Engineer: The target is a bacterial TIGR00266 family protein: MQIELEGNPDFGEARVQLESGEGIRAASGAMNWMQGPISLKARLLGGLGTSLARRVLGGTSLFITEFSADGDSRLALGHAMAGTLVRTTVTSEGLLIAGGAFTACTQGVRLKTRFGGFKAFFSGKGAFFIEAAGEGEVLFGAYGALVEKELDGDLVVDNGHVVAWEHTLDWKLGTAGGLKTTLFSGEGLVMRFSGRGRIWLQTRHLAGTAGWITPFLRG

The starting nanobody, numbered sequentially, is: QLQLVETGGGLVKPGGSLRLSCVVSGFTGKTIDDAWVRQAPGKELEWVSDIDYERNKIYYADSVKGRFTISTDNAKNTLYLQMSSLKPEDTAVYYCARAVEDEEGDRIYWGQGTQVTVSS

The predicted pose of the binder on its target:
Amino acid sequence: MQIELEGNPDFGEARVQLESGEGIRAASGAMNWMQGPISLKARLLGGLGTSLARRVLGGTSLFITEFSADGDSRLALGHAMAGTLVRTTVTSEGLLIAGGAFTACTQGVRLKTRFGGFKAFFSGKGAFFIEAAGEGEVLFGAYGALVEKELDGDLVVDNGHVVAWEHTLDWKLGTAGGLKTTLFSGEGLVMRFSGRGRIWLQTRHLAGTAGWITPFLRG
Amino acid sequence: QLQLVETGGGLVKPGGSLRLSCVVSGFTGKTIDDAWVRQAPGKELEWVSDIDYERNKIYYADSVKGRFTISTDNAKNTLYLQMSSLKPEDTAVYYCARAVEDEEGDRIYWGQGTQVTVSS
Repeated sequence: MQIELEGNPDFGEARVQLESGEGIRAASGAMNWMQGPISLKARLLGGLGTSLARRVLGGTSLFITEFSADGDSRLALGHAMAGTLVRTTVTSEGLLIAGGAFTACTQGVRLKTRFGGFKAFFSGKGAFFIEAAGEGEVLFGAYGALVEKELDGDLVVDNGHVVAWEHTLDWKLGTAGGLKTTLFSGEGLVMRFSGRGRIWLQTRHLAGTAGWITPFLRG
Repeated sequence: QLQLVETGGGLVKPGGSLRLSCVVSGFTGKTIDDAWVRQAPGKELEWVSDIDYERNKIYYADSVKGRFTISTDNAKNTLYLQMSSLKPEDTAVYYCARAVEDEEGDRIYWGQGTQVTVSS
């Protein structure tokens, strides 16, 4: 299986060459086009429990499509937002990826949802993250430009700007000490990181764009 | 399958107190977070309070801070919400919720709700 990235840094797309018996898993809606004998199987990764949860934000479940090649095949995968597509190797200890940033992973990668807390959940800014661990590769996308940092210490990031981080970093969702300004994304929700490891940030986020557009969206 | 059942709601006068209970059954495993959430008539669901077990921290919504106390009794697998200085604005259906770690990731389970009415 060969994976090539094209269109970076502004419009990243992964081109995947598959042989018979090979497969890749992708977020729902990540497939742009496919060619050749590929079988698809939808899978629910995790999410909300019972009936009451549907009245809050609808579903928060992550759906994964499993692509399996039955012969020489090609597959194009992309992130919904314009920006950089990242390809990186995961280890048994893994990466955490914002749920909306996850694009794809190879078969040796295990995916688990992680819940960021009820305050984040009711803020509407995404409360679920994906832990990707094992042996293989993961693809995730940024909205806008990608900022990669090697952290050794503390970092506070607006929750909407976080894309992914290494397992070695401790993380917490919280507030920016009660701050609520136009410089923060609405509720003042931040992620506080500490420790040593890599972190990937984005220069845009969907909630901010939507908020800017909203005054122009009228009946 | 995990079940949560709320009790302790009722009619109370302004300034009064109530204690809500949430009995959890049918679960063995790791609890991540326990919460109380409410829905006033004609309103959206509102987060009230939670316990973050990984950080061993308790959080409250500004509207209830200083008046409500969340707690748990692990021996009885029961979550509580002690409400005092109740106001008419606290009138709502109160739900408990539990986030748990599952083999495939974290999941949230909800109770059926108990009515609290604060009125003269």

Analyst: All structures and outcomes here are computational predictions, not measurements.

Engineer: What does Ala35Lys do in the binder's CDR1?

Analyst: Ala35 rests against target Phe118. The mutation is predicted to weaken binding greatly. No reliable pose emerges, plausibly because a long, charged side chain fits poorly beside that aromatic ring.

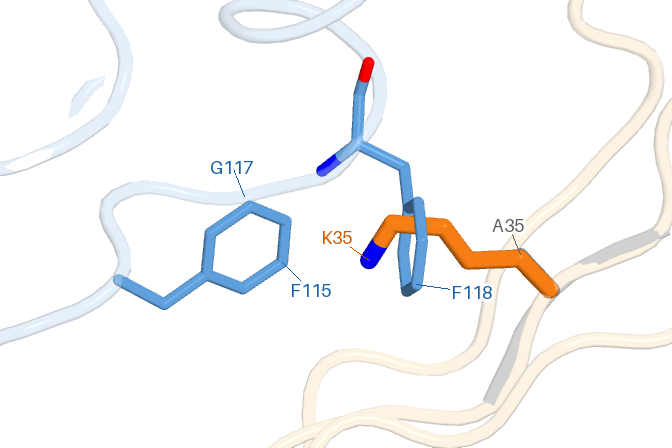
Ala35Lys overlaid on the earlier pose, with the old side chain gray, the new one orange, and target Phe115, Gly117 and Phe118 blue. Each close-up shows one of several predicted models, with close polar atoms joined by dashes; the discussion ignores those that don't recur across predictions.

Engineer: And Arg98Ile, in CDR3 of the starting design?

Analyst: Arg98 only grazes target Phe118. The swap is predicted to be neutral and is not kept. Isoleucine grazes the same ring, suggesting that neither side chain contributes much.

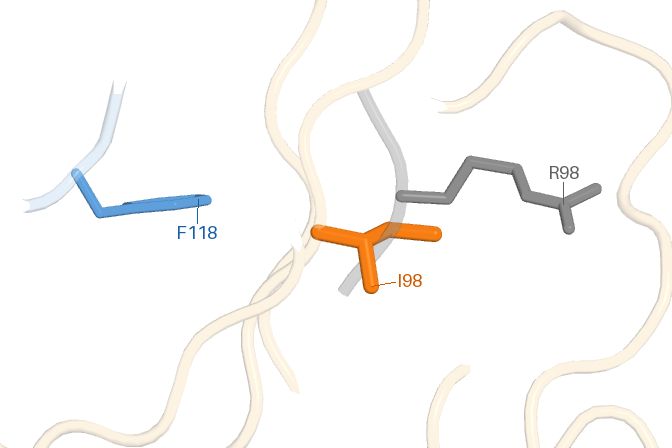
Arg98Ile beside target Phe118.

Engineer: What about Arg55Pro in CDR2 with Asp106Tyr in CDR3?

Analyst: Arg55 touches target Lys172. Asp106 forms a salt bridge with target Arg114 and hydrogen bonds with Thr113 and Phe115. The pair comes out behind in the prediction. Without a dependable pose, contacts cannot tell us which mutation is responsible.

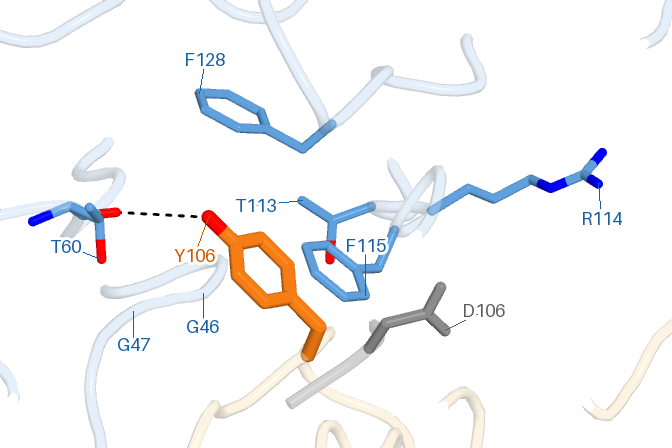
Asp106Tyr near target Thr113, Arg114 and Phe115.

Engineer: Suppose Ala35Lys comes with Gly105Asp in CDR3?

Analyst: Ala35 meets target Phe118, while Gly105 brushes target Lys112 and Thr113. The predicted effect is strongly negative. The pose is again uncertain, and the lysine, damaging on its own, could account for the result.

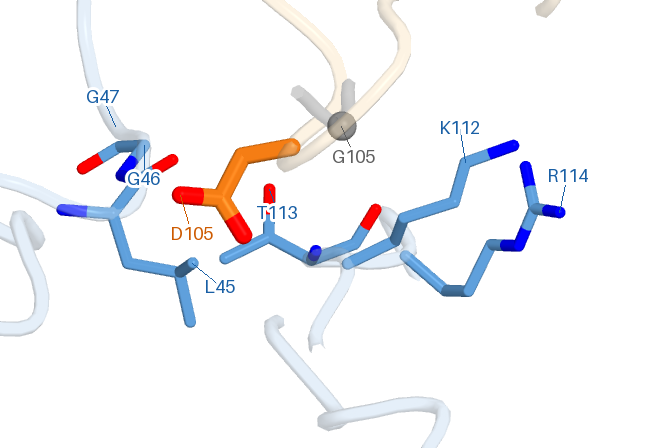
Gly105Asp overlaid on the earlier pose, near target Lys112, Thr113 and Arg114.

Engineer: How does Asp106Tyr fare with neighboring Arg107Lys?

Analyst: Asp106 holds the target strand from Thr113 to Phe115, and Arg107 just reaches target Gly47. This step is predicted to be deleterious, so the start remains the running best. The variant cannot be placed with confidence, leaving the cause open.

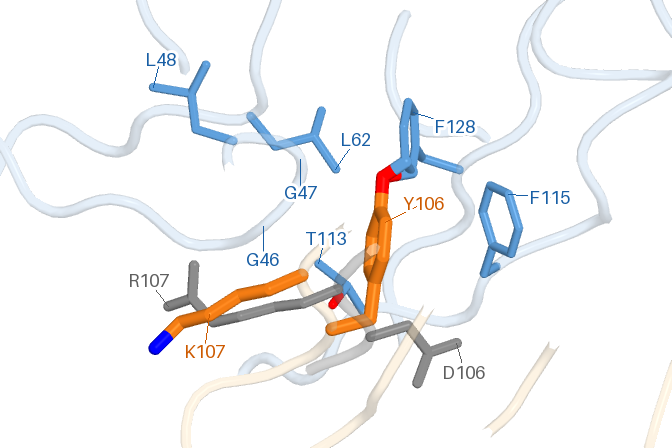
Asp106Tyr and Arg107Lys near target Gly47, Thr113 and Phe115.

Engineer: What happens with Glu54Arg in CDR2 and Asp106Ile?

Analyst: Glu54 has no consistent partner, while Asp106 pairs with target Arg114. Together the mutations are predicted to strengthen binding, and both enter the running best. Ile106 lies against target Thr113, Arg114, Phe115 and Phe128, and its backbone bonds to those of target Leu45 and Gly47. That hydrophobic packing may outweigh the lost salt bridge and the like charges of binder Arg54 and target Arg114, though neither mutation is isolated.

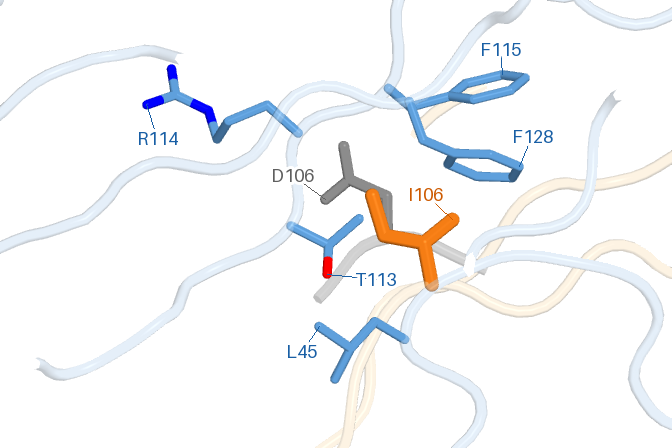
Asp106Ile among target Thr113, Arg114, Phe115 and Phe128.

Engineer: From there, what of Arg55Trp with Ile106Tyr?

Analyst: Arg55 now skims target Trp171, and Ile106 covers the patch around target Phe115 and Phe128. The predicted effect is positive, and both carry forward. The pose shifts, with Trp55 spreading across target Trp171, Lys172 and Leu173, and Tyr106 keeping the patch while reaching target Gly46. The broad rings probably bury more surface. Since Tyr106 also appears in pairs that fall behind, its value may depend on its surroundings.

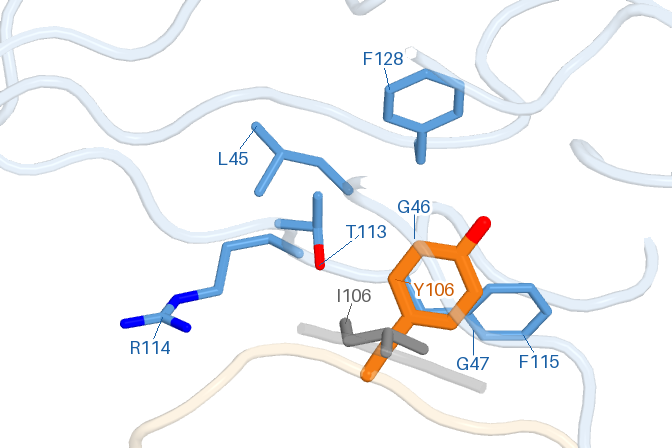
Ile106Tyr near target Gly46, Thr113, Phe115 and Phe128.

Engineer: What about Arg54Gln with Glu101Met in CDR3?

Analyst: Arg54 hydrogen-bonds to the target backbone at Phe115 and Gly116, and Glu101 forms a salt bridge with target Arg114. The variant comes out far behind in the prediction. Gln54 keeps only the Phe115 bond, and Met101 hardly reaches the target. Losing the charge pair is a likely cost, though both mutations may contribute.

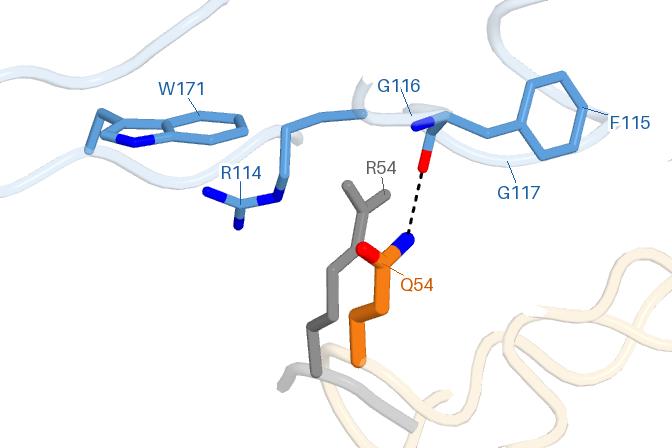
Arg54Gln near target Arg114, Phe115 and Gly116.

Engineer: And Ala35Val with Tyr59Arg in CDR2?

Analyst: Ala35 contacts target Phe118, while Tyr59 leans on target Lys119 and bonds to the Leu173 backbone. Predicted binding is essentially unchanged, so neither is kept. Both replacements preserve those contacts, suggesting room for a modestly larger hydrophobic residue at binder position 35.

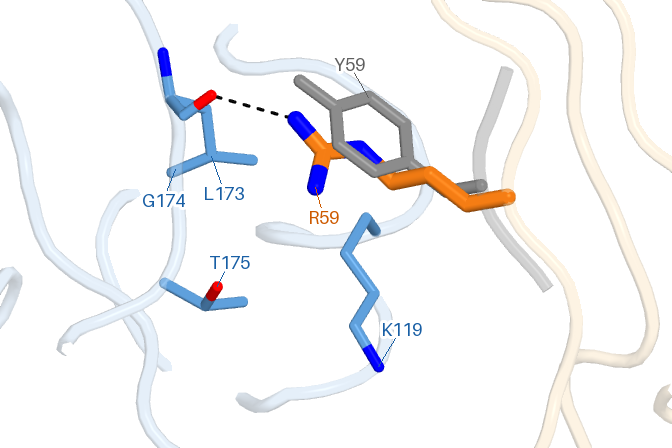
Tyr59Arg beside target Lys119 and Leu173.

Engineer: What follows from Asp33Gly in CDR1 with Trp55Arg?

Analyst: Asp33 touches target Phe115 and Phe118, bonding to the latter's backbone, and Trp55 covers target Trp171 through Leu173. This step is predicted to be highly deleterious. Gly33 scarcely meets Phe118, and Arg55 finds no lasting partner, so lost packing at either site could be responsible.

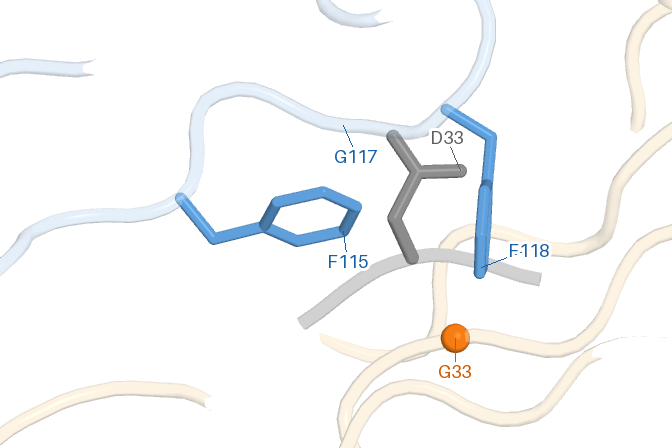
Asp33Gly near target Phe115, Gly117 and Phe118.

Engineer: How about Ile32Tyr in CDR1 with Asp50Phe in CDR2?

Analyst: Ile32 lightly touches target Phe115, and Asp50 sits against target Phe118. The pair is predicted to weaken binding sharply. There is no trustworthy pose, so crowding by the added rings is only a guess.

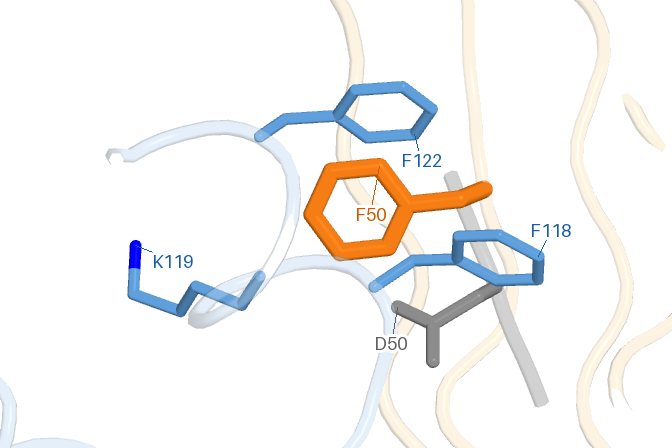
Asp50Phe near target Phe118, Lys119 and Phe122.

Engineer: And Asp50Tyr with Arg54Ser?

Analyst: Asp50 adjoins target Phe118, while Arg54 bonds to the target backbone at Phe115 and Gly116. The predicted effect is large and negative. The pose is unresolved, but another ring at position 50 may be too bulky, and serine may be too short to reach that backbone.

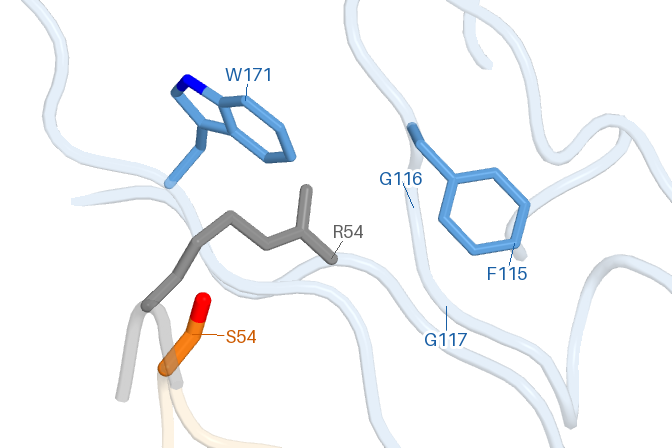
Arg54Ser near target Phe115, Gly116 and Trp171.

Engineer: What do Arg54Leu and Trp55Val do together?

Analyst: Arg54 supplies those backbone bonds, and Trp55 lies along target Trp171 through Leu173. In the prediction, this variant comes out well behind the running best. Leu54 merely brushes target Phe115, and Val55 retains only target Lys172. Leucine's side chain cannot donate hydrogen bonds and valine covers less surface, which probably loosens CDR2's hold.

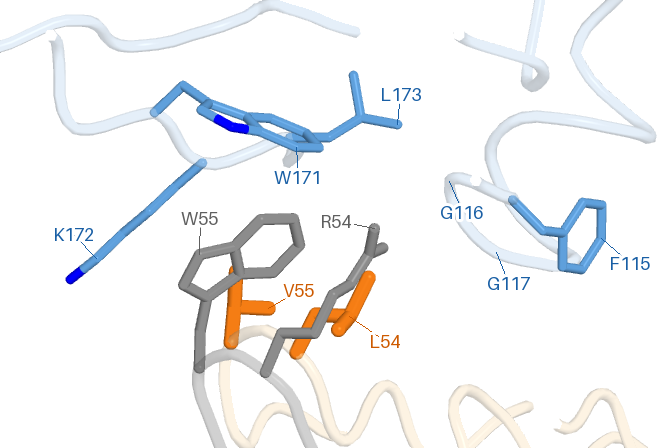
Arg54Leu and Trp55Val near target Phe115, Trp171 and Lys172.

Engineer: What does Asp33Ser do alone?

Analyst: Asp33 contacts target Phe115 and Phe118, with a hydrogen bond to the Phe118 backbone. The mutation is predicted to be beneficial and joins the running best. Ser33 keeps just the Phe118 packing, while binder Ile32 settles against target Phe115 and binder Tyr59 against target Leu173. Serine's own contacts do not explain the gain; perhaps a neutral group is easier to bury beside aromatic rings than a carboxylate.

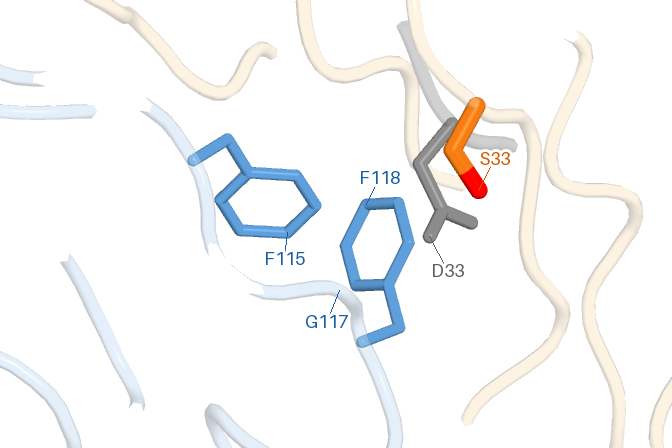
Asp33Ser beside target Phe115, Gly117 and Phe118.

Engineer: How do Ala35Tyr and Tyr106Lys fare?

Analyst: Ala35 abuts target Phe118, and Tyr106 nestles against target Thr113, Arg114, Phe115 and Phe128. The combination is predicted to be severely deleterious. No clear pose results. Tyr35 may be too large, and Lys106 would trade aromatic packing for a positive charge near target Arg114.

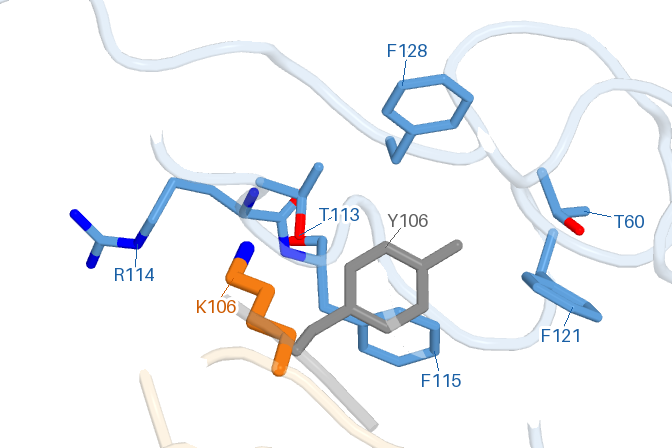
Tyr106Lys overlaid on the earlier pose, near target Arg114, Phe115 and Phe128.

Engineer: And Trp55Arg by itself?

Analyst: Trp55 spans target Trp171, Lys172 and Leu173, and bonds to the Trp171 backbone. The reversion is predicted to weaken binding greatly. Arg55 only skims Trp171, and binder Tyr59 loses its hold on target Leu173. This isolates the tryptophan's value, which likely comes from its broad ring, and could explain the earlier result with Asp33Gly.

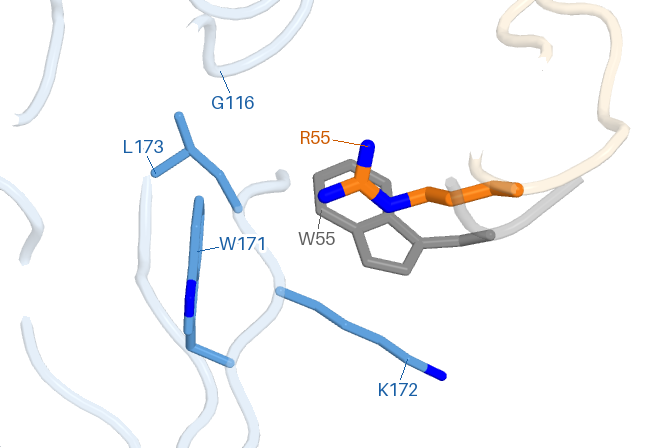
Trp55Arg near target Trp171, Lys172 and Leu173.

Engineer: Which design is best overall?

Analyst: The one carrying Asp33Ser, Glu54Arg, Arg55Trp and Asp106Tyr comes out far ahead of the start in the prediction, with a confidently modelled interface: QLQLVETGGGLVKPGGSLRLSCVVSGFTGKTISDAWVRQAPGKELEWVSDIDYRWNKIYYADSVKGRFTISTDNAKNTLYLQMSSLKPEDTAVYYCARAVEDEEGYRIYWGQGTQVTVSS

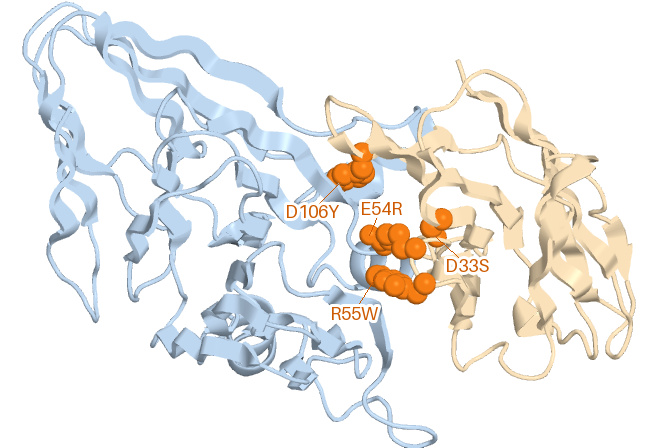
The final complex, with the target pale blue, the binder pale orange and the mutated side chains as orange spheres.

Engineer: What does this target want from a binder?

Analyst: The predictions favor covering its aromatic surface without crowding it. Target Phe118 is surrounded by the binder's compact Ser33, Ala35, Asp50, Ala97 and Ala99, while framework Val37, Leu45, Trp47 and Trp110 enclose target Phe122.

They also favor tryptophan at binder position 55, along the target's Trp171 strand. The leading designs place isoleucine or tyrosine at 106 against target Phe115 and Phe128. The best has a long hydrogen-bond donor at 54 and an acid at 101 facing target Arg114, though support for positions 54, 101 and 106 comes from paired mutations.

The predictions argue against lysine at 35 and arginine at 55. Less certainly, they disfavor aromatic rings at 35 or 50, lysine at 106, and giving up the polar contacts at 54 and 101.